# Fitting a nanobody to a surface of charge and grease

Arginine and hydrophobic side chains ask different things of a binding partner. Arginine ends in a charge that needs water or a polar partner, whereas phenylalanine and isoleucine favor burial. This site mixes both kinds across strands and helices, so a binder must cover nonpolar surface while accommodating the charges beside it.

The target is a GIY-YIG domain-containing protein from Candidatus Pacearchaeota, possibly just one domain of it. All structures and binding effects here are computed, and none has been measured.

Target sequence: MAWGRKKSGSVYFLRSTRANGAKQTYTGSTTRSVSTRLGEHKKSIGTKKSWVGRGTGVRLIGSFPSKNPRKAEATIKMRRRERFGY

Starting nanobody: QVKLQQSGGGLVQPGGSLRLSCAASESPFFPLEDGWYRQAPGNQRELVATIDHGGSIYYADSVKGRFTISRDNAKNTVYLQMNNLEPGDTAVYYCNLRAVTRDYRLLAYWGQGTQVTVSS

Predicted complex (target, then binder):
């Protein structure tokens, strides 16, 4: 039953303010609501436990649904070409 | 292939207004965010305003209350209404669209830039 476990969810994108003030895009995924996951990211600010947590602020910029959000996230991270506006 | 075509801009006196437009040639697989950036000579390009796919808006402090970003989804066009312009707003303005492609690339598309000059 759970062995073919493909959980629908979302891929989401945050604008993270880094410790040096730079803005960067974080890609993540969740099988829960994006708002729940965003709340966890916001609470992590300053903890130094995660890439987002090592920043100073974060905002959601978008999300889309996925039948396999972990795989979609991993693919996007591997293929990332975005630079922060430049 | 998404291409961004800018229009608007020009020379205006302090206190004047301009409206910039940025039309996308087609909608990408998943649009995330449109933005306006500006770059004055000798400076880094700076973020001016963004509007995400869900309609949430951000403004830089320097333009709050004077500039308004908006989007017409039917026309694939984003606008920047710039009011009460100051000489410090003089720059080349670029629109930007961040999107995910069908093959899961997170890309930024850029318009060609348009000059805004605020001078008496």
């Amino acid at each position: 039953m759970a062995w073919g476990r493909k959980k629908s969810g979302s891929v989401y994108f945050l604008r993270s303010t880094r410790a040096n003030g730079a803005k960067q895009t974080y890609t993540g995924s969740t099988t829960r609501s994006v708002s729940t996951r965003l709340g966890e990211h916001k609470k992590s600010i300053g903890t130094k436990k995660s890439w987002v947590g090592r920043g100073t602020g974060v905002r959601l910029i978008g999300s889309f649904p996925s039948k396999n959000p972990r795989k979609a996230e991993a693919t996007i991270k591997m293929r990332r070409r975005e630079r922060f506006g430049y | 292939q998404v291409k961004l075509q800018q229009s608007g801009g020009g020379l205006v006196q302090p206190g004047g207004s301009l409206r910039l437009s940025c039309a996308a040639s087609e909608s990408p697989f998943f649009p995330l965010e449109d933005g306006w950036y500006r770059q004055a000579p000798g400076n880094q390009r700076e973020l001016v305003a963004t509007i995400d796919h869900g309609g949430s808006i951000y403004y830089a402090d320097s333009v709050k209350g004077r500039f308004t970003i908006s989007r017409d989804n039917a026309k694939n066009t984003v606008y920047l209404q710039m009011n009460n312009l100051e000489p410090g707003d003089t720059a080349v303005y670029y629109c930007n669209l961040r999107a995910v492609t069908r093959d899961y690339r997170l890309l930024a598309y850029w318009g060609q830039g348009t000059q805004v000059t605020v001078s008496s």

Numbering runs sequentially along each chain, with no antibody scheme. The target's strands present F13, R15, T25 and R59 through F64, and its helices present A72, T75, I76, R79, R80, R83 and F84. Mutations are always in the nanobody, mostly in its binding loops, CDR1 to CDR3. Each variant is built on and compared with the baseline, the best design so far.

## 1. E33Q

E33Q, in CDR1, reduces predicted binding. The glutamate forms salt bridges with the target's R15 and R59 and rests against I61, while glutamine only grazes I61. The side chains are nearly the same size, so the missing negative charge is the likely cause. E33 stays.

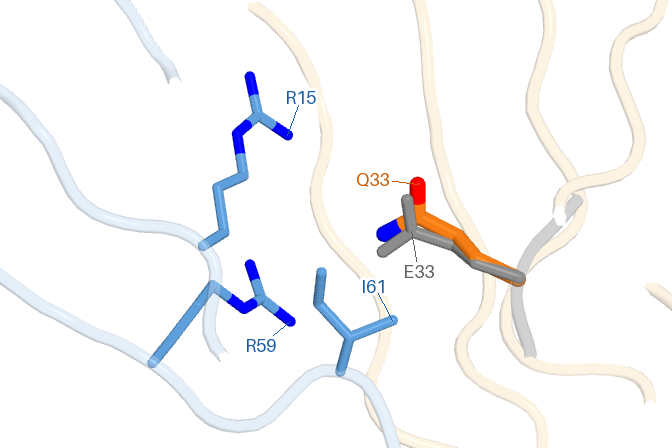
E33Q with target residues R15, R59 and I61; in close-ups, the old side chain is gray, the new one orange and the target's residues blue. Only one of the repeated predictions is pictured each time, with dashes for its possible hydrogen bonds; only those that persist from model to model count as bonds in the text.

## 2. Y58K

With Y58K in CDR2, predicted binding is essentially unchanged. Tyrosine and lysine both make only marginal contact with the target's R59, which suggests that the ring contributes little. The binder's E33 also loses its salt bridge to R15, without evident cost here. The baseline keeps Y58.

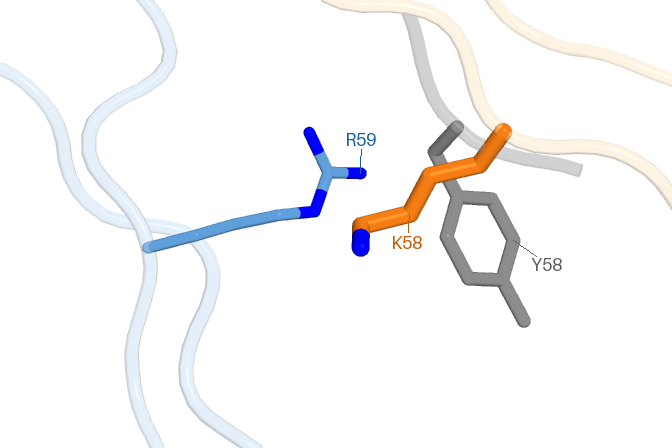
Y58K beside target residue R59.

## 3. V100D

V100D, in CDR3, makes the nanobody far less likely to bind, by the model. Valine sits against the target's F13 and F64, whereas the aspartate variant cannot be placed reliably. A carboxylate among aromatic rings would probably give up its water with no positive partner in return. V100 stays.

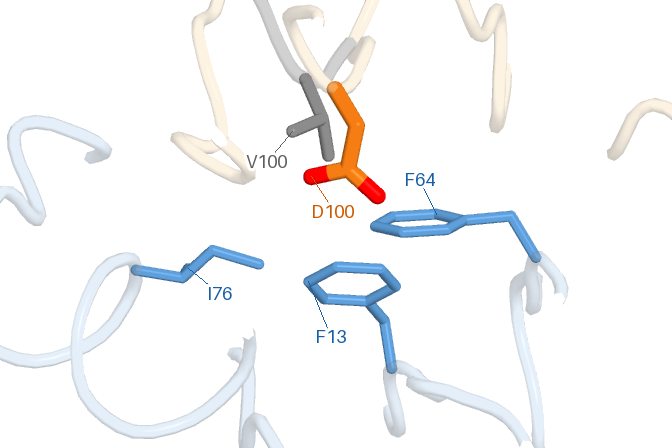
V100D with target residues F13, F64 and I76, the variant laid onto the earlier design's pose.

## 4. L32A

Predicted binding is greatly reduced by L32A in CDR1. Leucine covers the target's F13 and G62, and with alanine the model finds no dependable binding arrangement. A lone methyl group is probably too small to fill this nonpolar space. The baseline keeps L32.

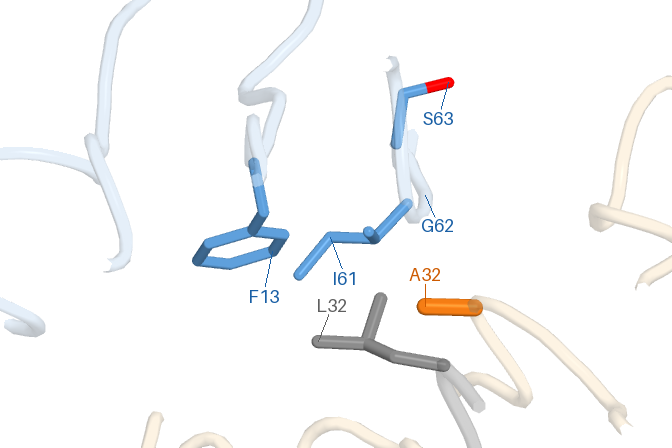
L32A with target residues F13, I61, G62 and S63.

## 5. R98E

R98E, in CDR3, improves predicted binding. Arginine forms a salt bridge with the target's E82 but sits close to the like charge of R15. Glutamate gives up E82, pairs with R15 and nestles against T25 while keeping the hydrogen bond to it. Turning repulsion into attraction plausibly explains the gain.

The binder's L106 and L107 also gain contacts with the target's R80 and R83, respectively. This variant becomes the baseline.

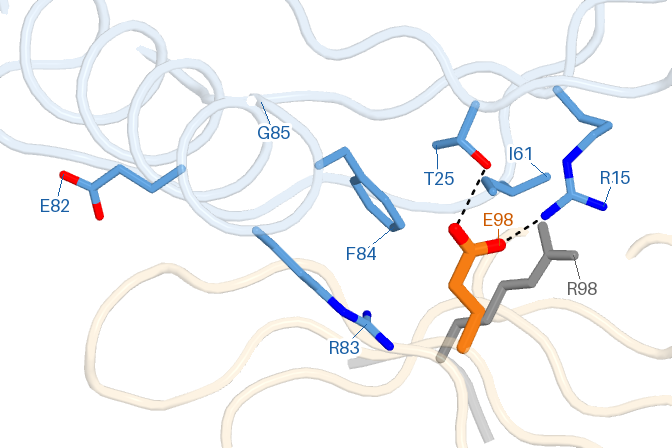
R98E with target residues R15, T25, I61 and E82 through G85.

## 6. D52E

The CDR2 mutation D52E reduces predicted binding. In the current baseline, aspartate forms a salt bridge with the target's R59 and lies against I61. Glutamate does the same, so the contacts do not explain the loss. Even an unchanged charge does not guarantee an equivalent residue. D52 stays.

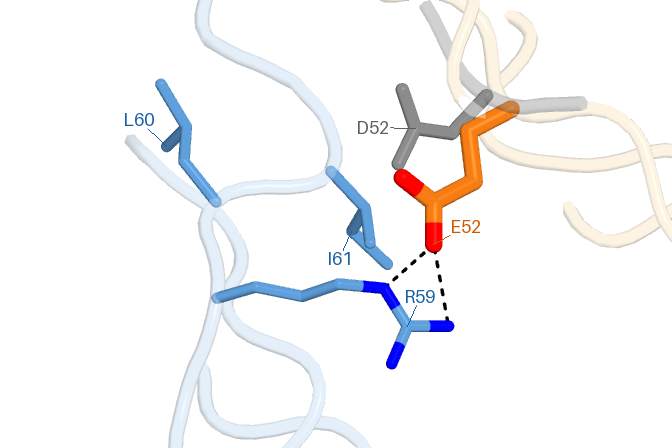
D52E with target residues R59, L60 and I61.

## 7. L32I

By the model, L32I leaves the nanobody far less likely to bind. Leucine now contacts the target's F13, I61 and G62, but isoleucine keeps only F13, and the whole binder shifts. Its F30 gains contact with F13, while E33 and D52 lose their salt bridges to R59 and E98 loses its bridge to R15.

Because these side chains are isomers, shape is the likely difficulty in this setting. L32 stays.

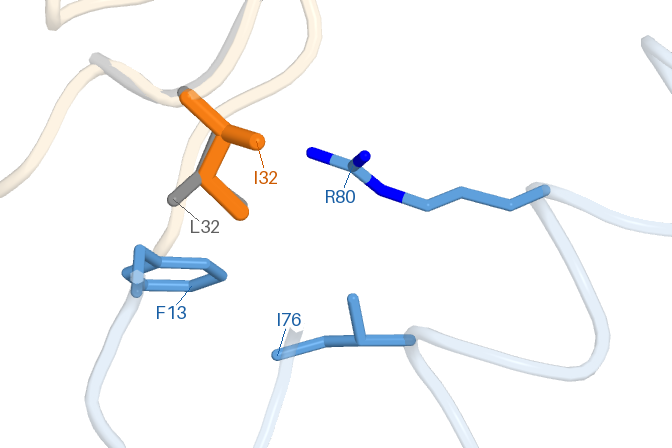
L32I with target residues F13, I76 and R80, the old binder laid onto the new pose.

## 8. L32H

L32H sharply reduces predicted binding. Leucine's fit against the target's F13, I61 and G62 gives way to a complex too uncertain to interpret. Histidine's flat, polar ring probably matches this greasy spot poorly, and leucine remains.

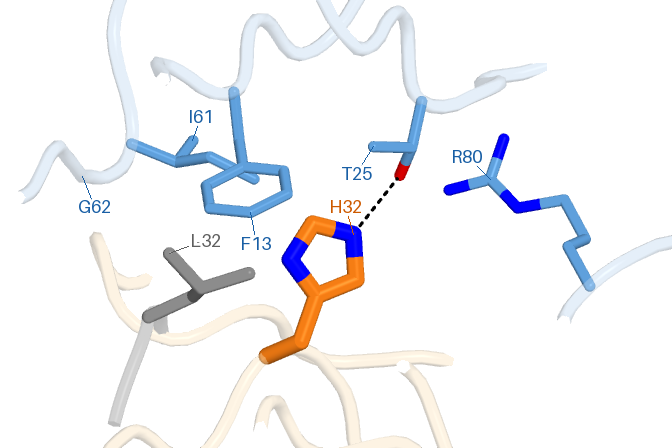
L32H with target residues F13, T25, I61, G62 and R80.

## 9. V100P

With V100P, predicted binding is greatly reduced. Proline keeps valine's contact with the target's F64 but loses F13. A new backbone-to-backbone hydrogen bond from the binder's Y104 to the target's I76 does not compensate. Nonpolar character alone seems insufficient: the residue may need to reach F13, and proline may also constrain the loop. V100 stays.

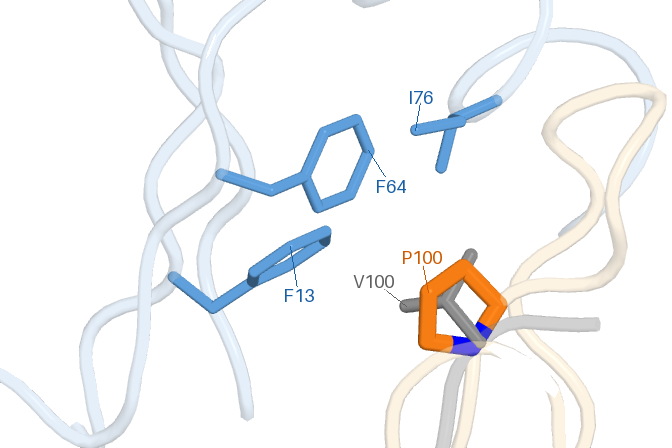
V100P with target residues F13, F64 and I76.

## 10. Y58Q

Y58Q makes binding more likely, by the model. Tyrosine has no persistent target contact in this baseline, whereas glutamine lies against R59, although the binder's D52 loses its salt bridge to that arginine. A flexible, neutral side chain may settle beside R59 more readily than a bulky ring or the positive lysine tried earlier. Q58 is carried forward.

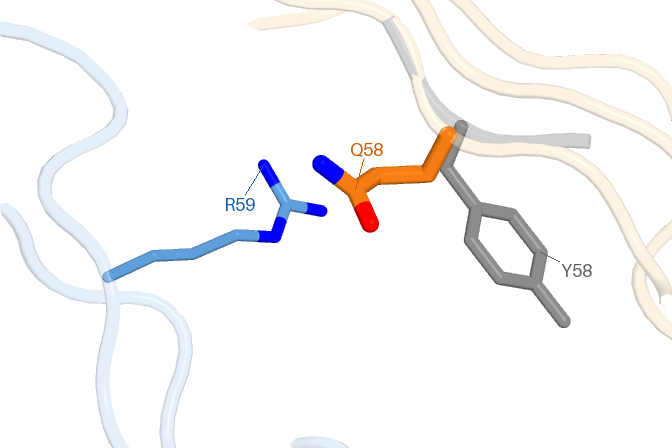
Y58Q beside target residue R59.

## 11. R105L

Predicted binding improves with R105L in CDR3. Arginine leans on the target's R79, bringing like charges together. Leucine keeps that contact without the repulsion and also reaches R83, while the binder's L107 moves from R83 to F84.

An arginine has a hydrocarbon stem beneath its charged tip, which probably explains why a nonpolar partner suits these helical residues. This variant is the new baseline.

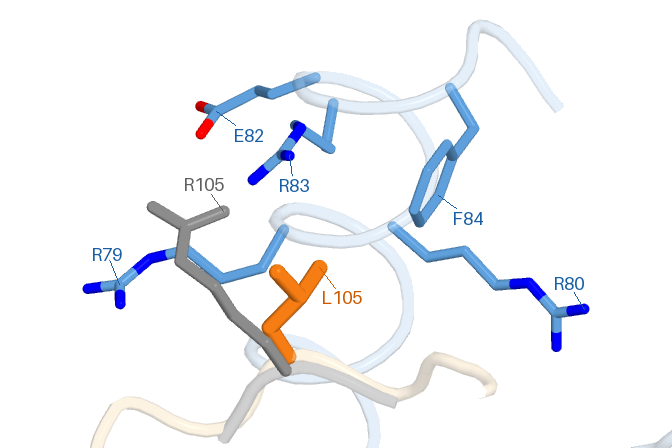
R105L with target residues R79, R80, E82, R83 and F84.

## 12. L105M

L105M reduces predicted binding. Leucine touches both R79 and R83 of the target, while methionine holds only R83. The unbranched, more flexible chain seems less able to span the two stems. L105 stays.

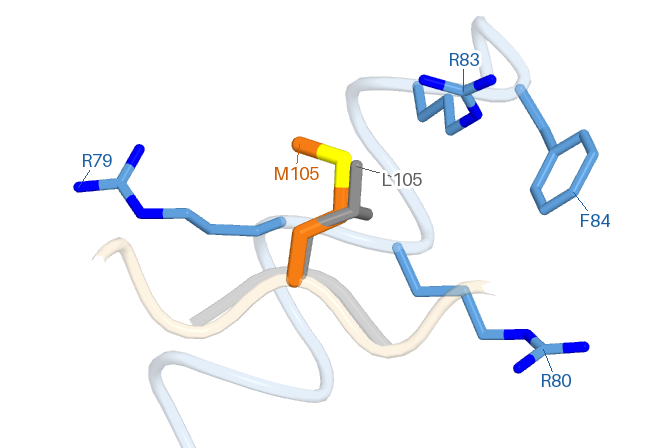
L105M with target residues R79, R80, R83 and F84.

## 13. F30N, L32P, D52M and L107A

Together, F30N and L32P in CDR1, D52M in CDR2 and L107A in CDR3 greatly reduce predicted binding. In the baseline, F30 covers the target's S63 and F64, L32 covers F13, I61 and G62, and L107 meets F84. D52 only brushes L60 and I61.

The model cannot place this variant with confidence. Losing several hydrophobic contacts is a plausible cause, but no single mutation can be blamed, and none is kept.

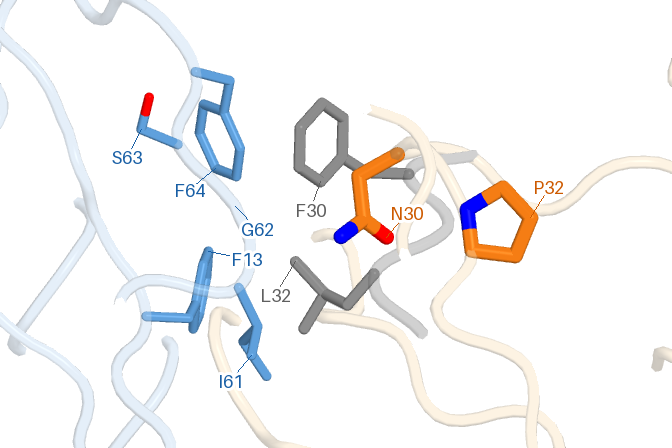
F30N and L32P with target residues F13 and I61 through F64, the variant laid onto the earlier design's pose.

## 14. H53S

H53S, in CDR2, leaves predicted binding about the same. Histidine has no lasting target contact, while serine donates or accepts a hydrogen bond at the backbone of the target's I61. Such a bond may do little more than replace one with water. The baseline keeps H53.

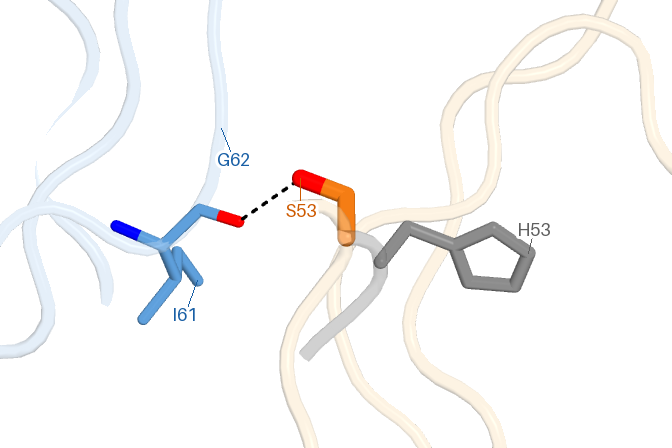
H53S with target residues I61 and G62.

## 15. Y104G

The CDR3 mutation Y104G makes binding far less likely, by the model. Tyrosine lies across the target's helix at A72, T75 and I76, whereas glycine merely skims T75, I76 and R79. The binder's L32 also loses contact with I61. Removing the ring probably uncovers the helix and loosens the loop. Y104 stays.

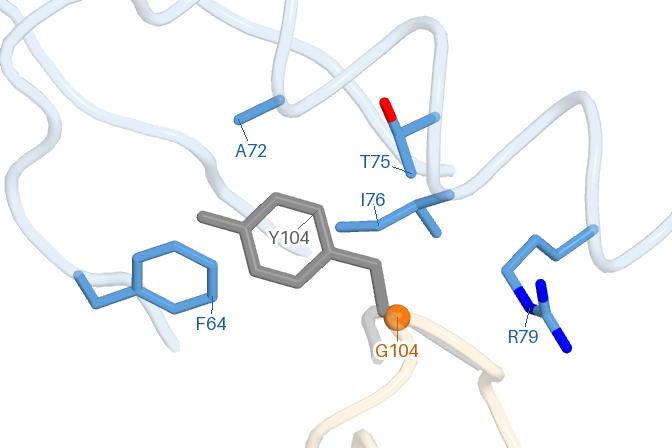
Y104G with target residues F64, A72, T75, I76 and R79.

## 16. L32A

Made on the present baseline, L32A again greatly reduces predicted binding. Leucine's contacts with the target's F13, I61 and G62 dwindle to a light touch on I61. The binder's F29 gains F64 and its F30 gains F13 and G62, while L106 loses R80. The neighboring rings apparently cannot make up for so small a residue, and L32 stays.

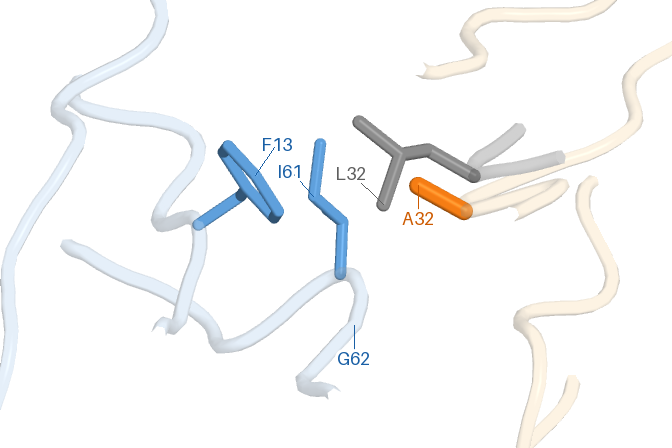
L32A with target residues F13, I61 and G62.

## 17. L105S

Predicted binding is reduced by L105S. Where leucine spans the target's R79 and R83, serine hardly reaches R79. The binder's L106 loses R80, and L107 slips from F84 back to R83. As with methionine, incomplete coverage of the arginine stems is a likely cause. Leucine is retained.

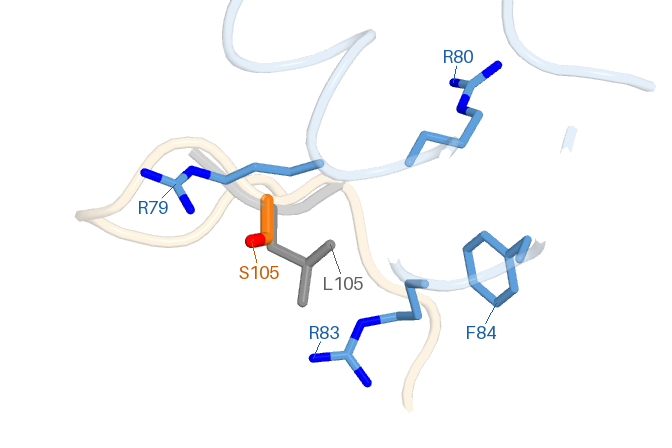
L105S with target residues R79, R80, R83 and F84.

## 18. Y104D

Y104D reduces predicted binding, though less severely than glycine does. Aspartate keeps tyrosine's contacts with the target's T75 and I76 but loses A72, and the binder's T50 gains a hydrogen bond to R59. The two substitutions suggest that the more of this helix a side chain covers, the better. Y104 stays.

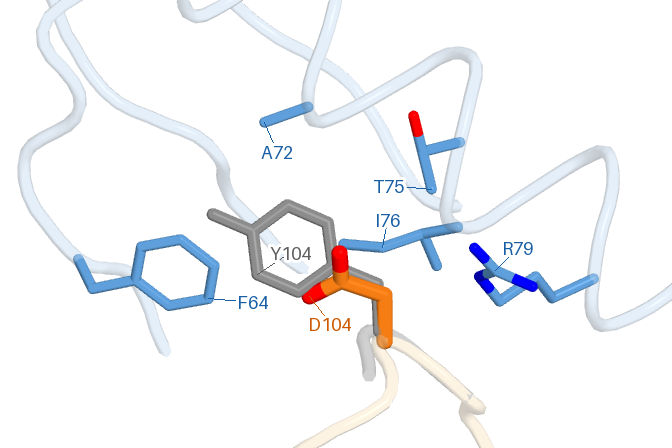
Y104D with target residues F64, A72, T75, I76 and R79.

## 19. L32V, H53S, G54T and L106V

Combining L32V in CDR1, H53S and G54T in CDR2, and L106V in CDR3 improves predicted binding. V32 keeps the target's F13 and I61 but releases G62. The binder's F30 gains F13 and G62, and its F29 gains F64.

In CDR2, neither H53 nor G54 has a steady target contact. S53 now hydrogen-bonds to the backbone of I61, including through its own backbone, and T54 rests on L60 and I61. In CDR3, L106's contacts with T25 and R80 give way to V106's glancing ones with F13, I76 and F84.

A closer fit along the target's strand may outweigh the losses, but no one mutation earns the credit. H53S alone is neutral, and the others are untested singly. Valine's presence also shows that leucine is not indispensable at position 32, despite the result with isoleucine. All four mutations are kept.

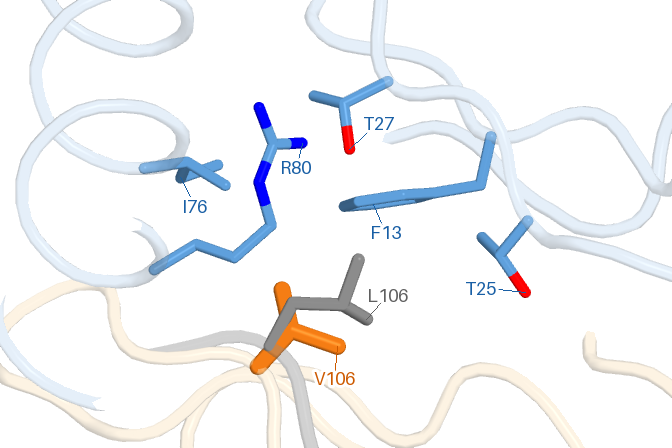
L106V with target residues F13, T25, T27, I76 and R80.

## What this target wants from a binder

Variant 19 is the best design overall. It carries L32V, H53S, G54T, Y58Q, R98E, R105L and L106V. Its modelled interface is confident, and its predicted binding is greatly improved over the start.

Final nanobody: QVKLQQSGGGLVQPGGSLRLSCAASESPFFPVEDGWYRQAPGNQRELVATIDSTGSIQYADSVKGRFTISRDNAKNTVYLQMNNLEPGDTAVYYCNLEAVTRDYLVLAYWGQGTQVTVSS

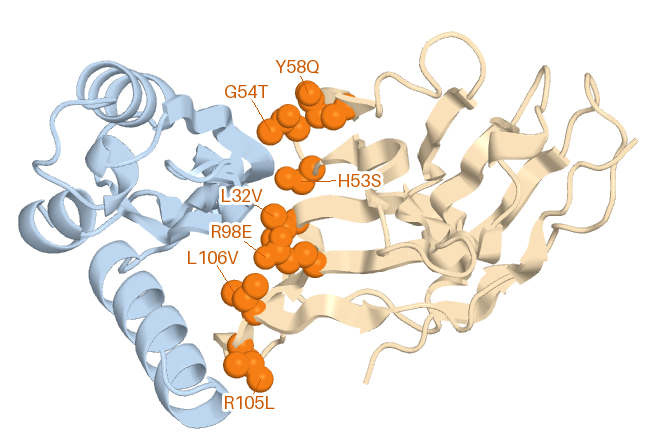
The whole final complex, with the target pale blue, the binder pale orange and side chains that differ from the start as orange spheres.

On the strands, the predictions favor hydrophobic cover for the target's F13, I61 and F64. The binder supplies it with valine at 100, aromatic rings at 29 and 30, and leucine at 32, or valine in the final combination. Beside this patch, they favor glutamates at binder positions 33 and 98, facing the target's R15 and, for E33, also R59. Aspartate at 52 and neutral glutamine at 58 suit the surroundings of R59. S53 and T54 add contacts along the strand, though their separate value is uncertain.

On the helices, the predictions favor tyrosine at binder position 104, across A72, T75 and I76, and leucine at 105, against R79 and R83. The target's arginines thus seem to take two kinds of partner: acids on the strands, and nonpolar cover on the helices as well as the salt bridge from the binder's D103 to R79.

The predictions argue against arginine at 98 or 105, removing the charge at 33, lengthening the acid at 52, and shrinking 104 or 105. The heaviest losses from single mutations come with alanine, isoleucine or histidine at 32, aspartate or proline at 100, and glycine at 104, where both shape and chemistry appear to matter.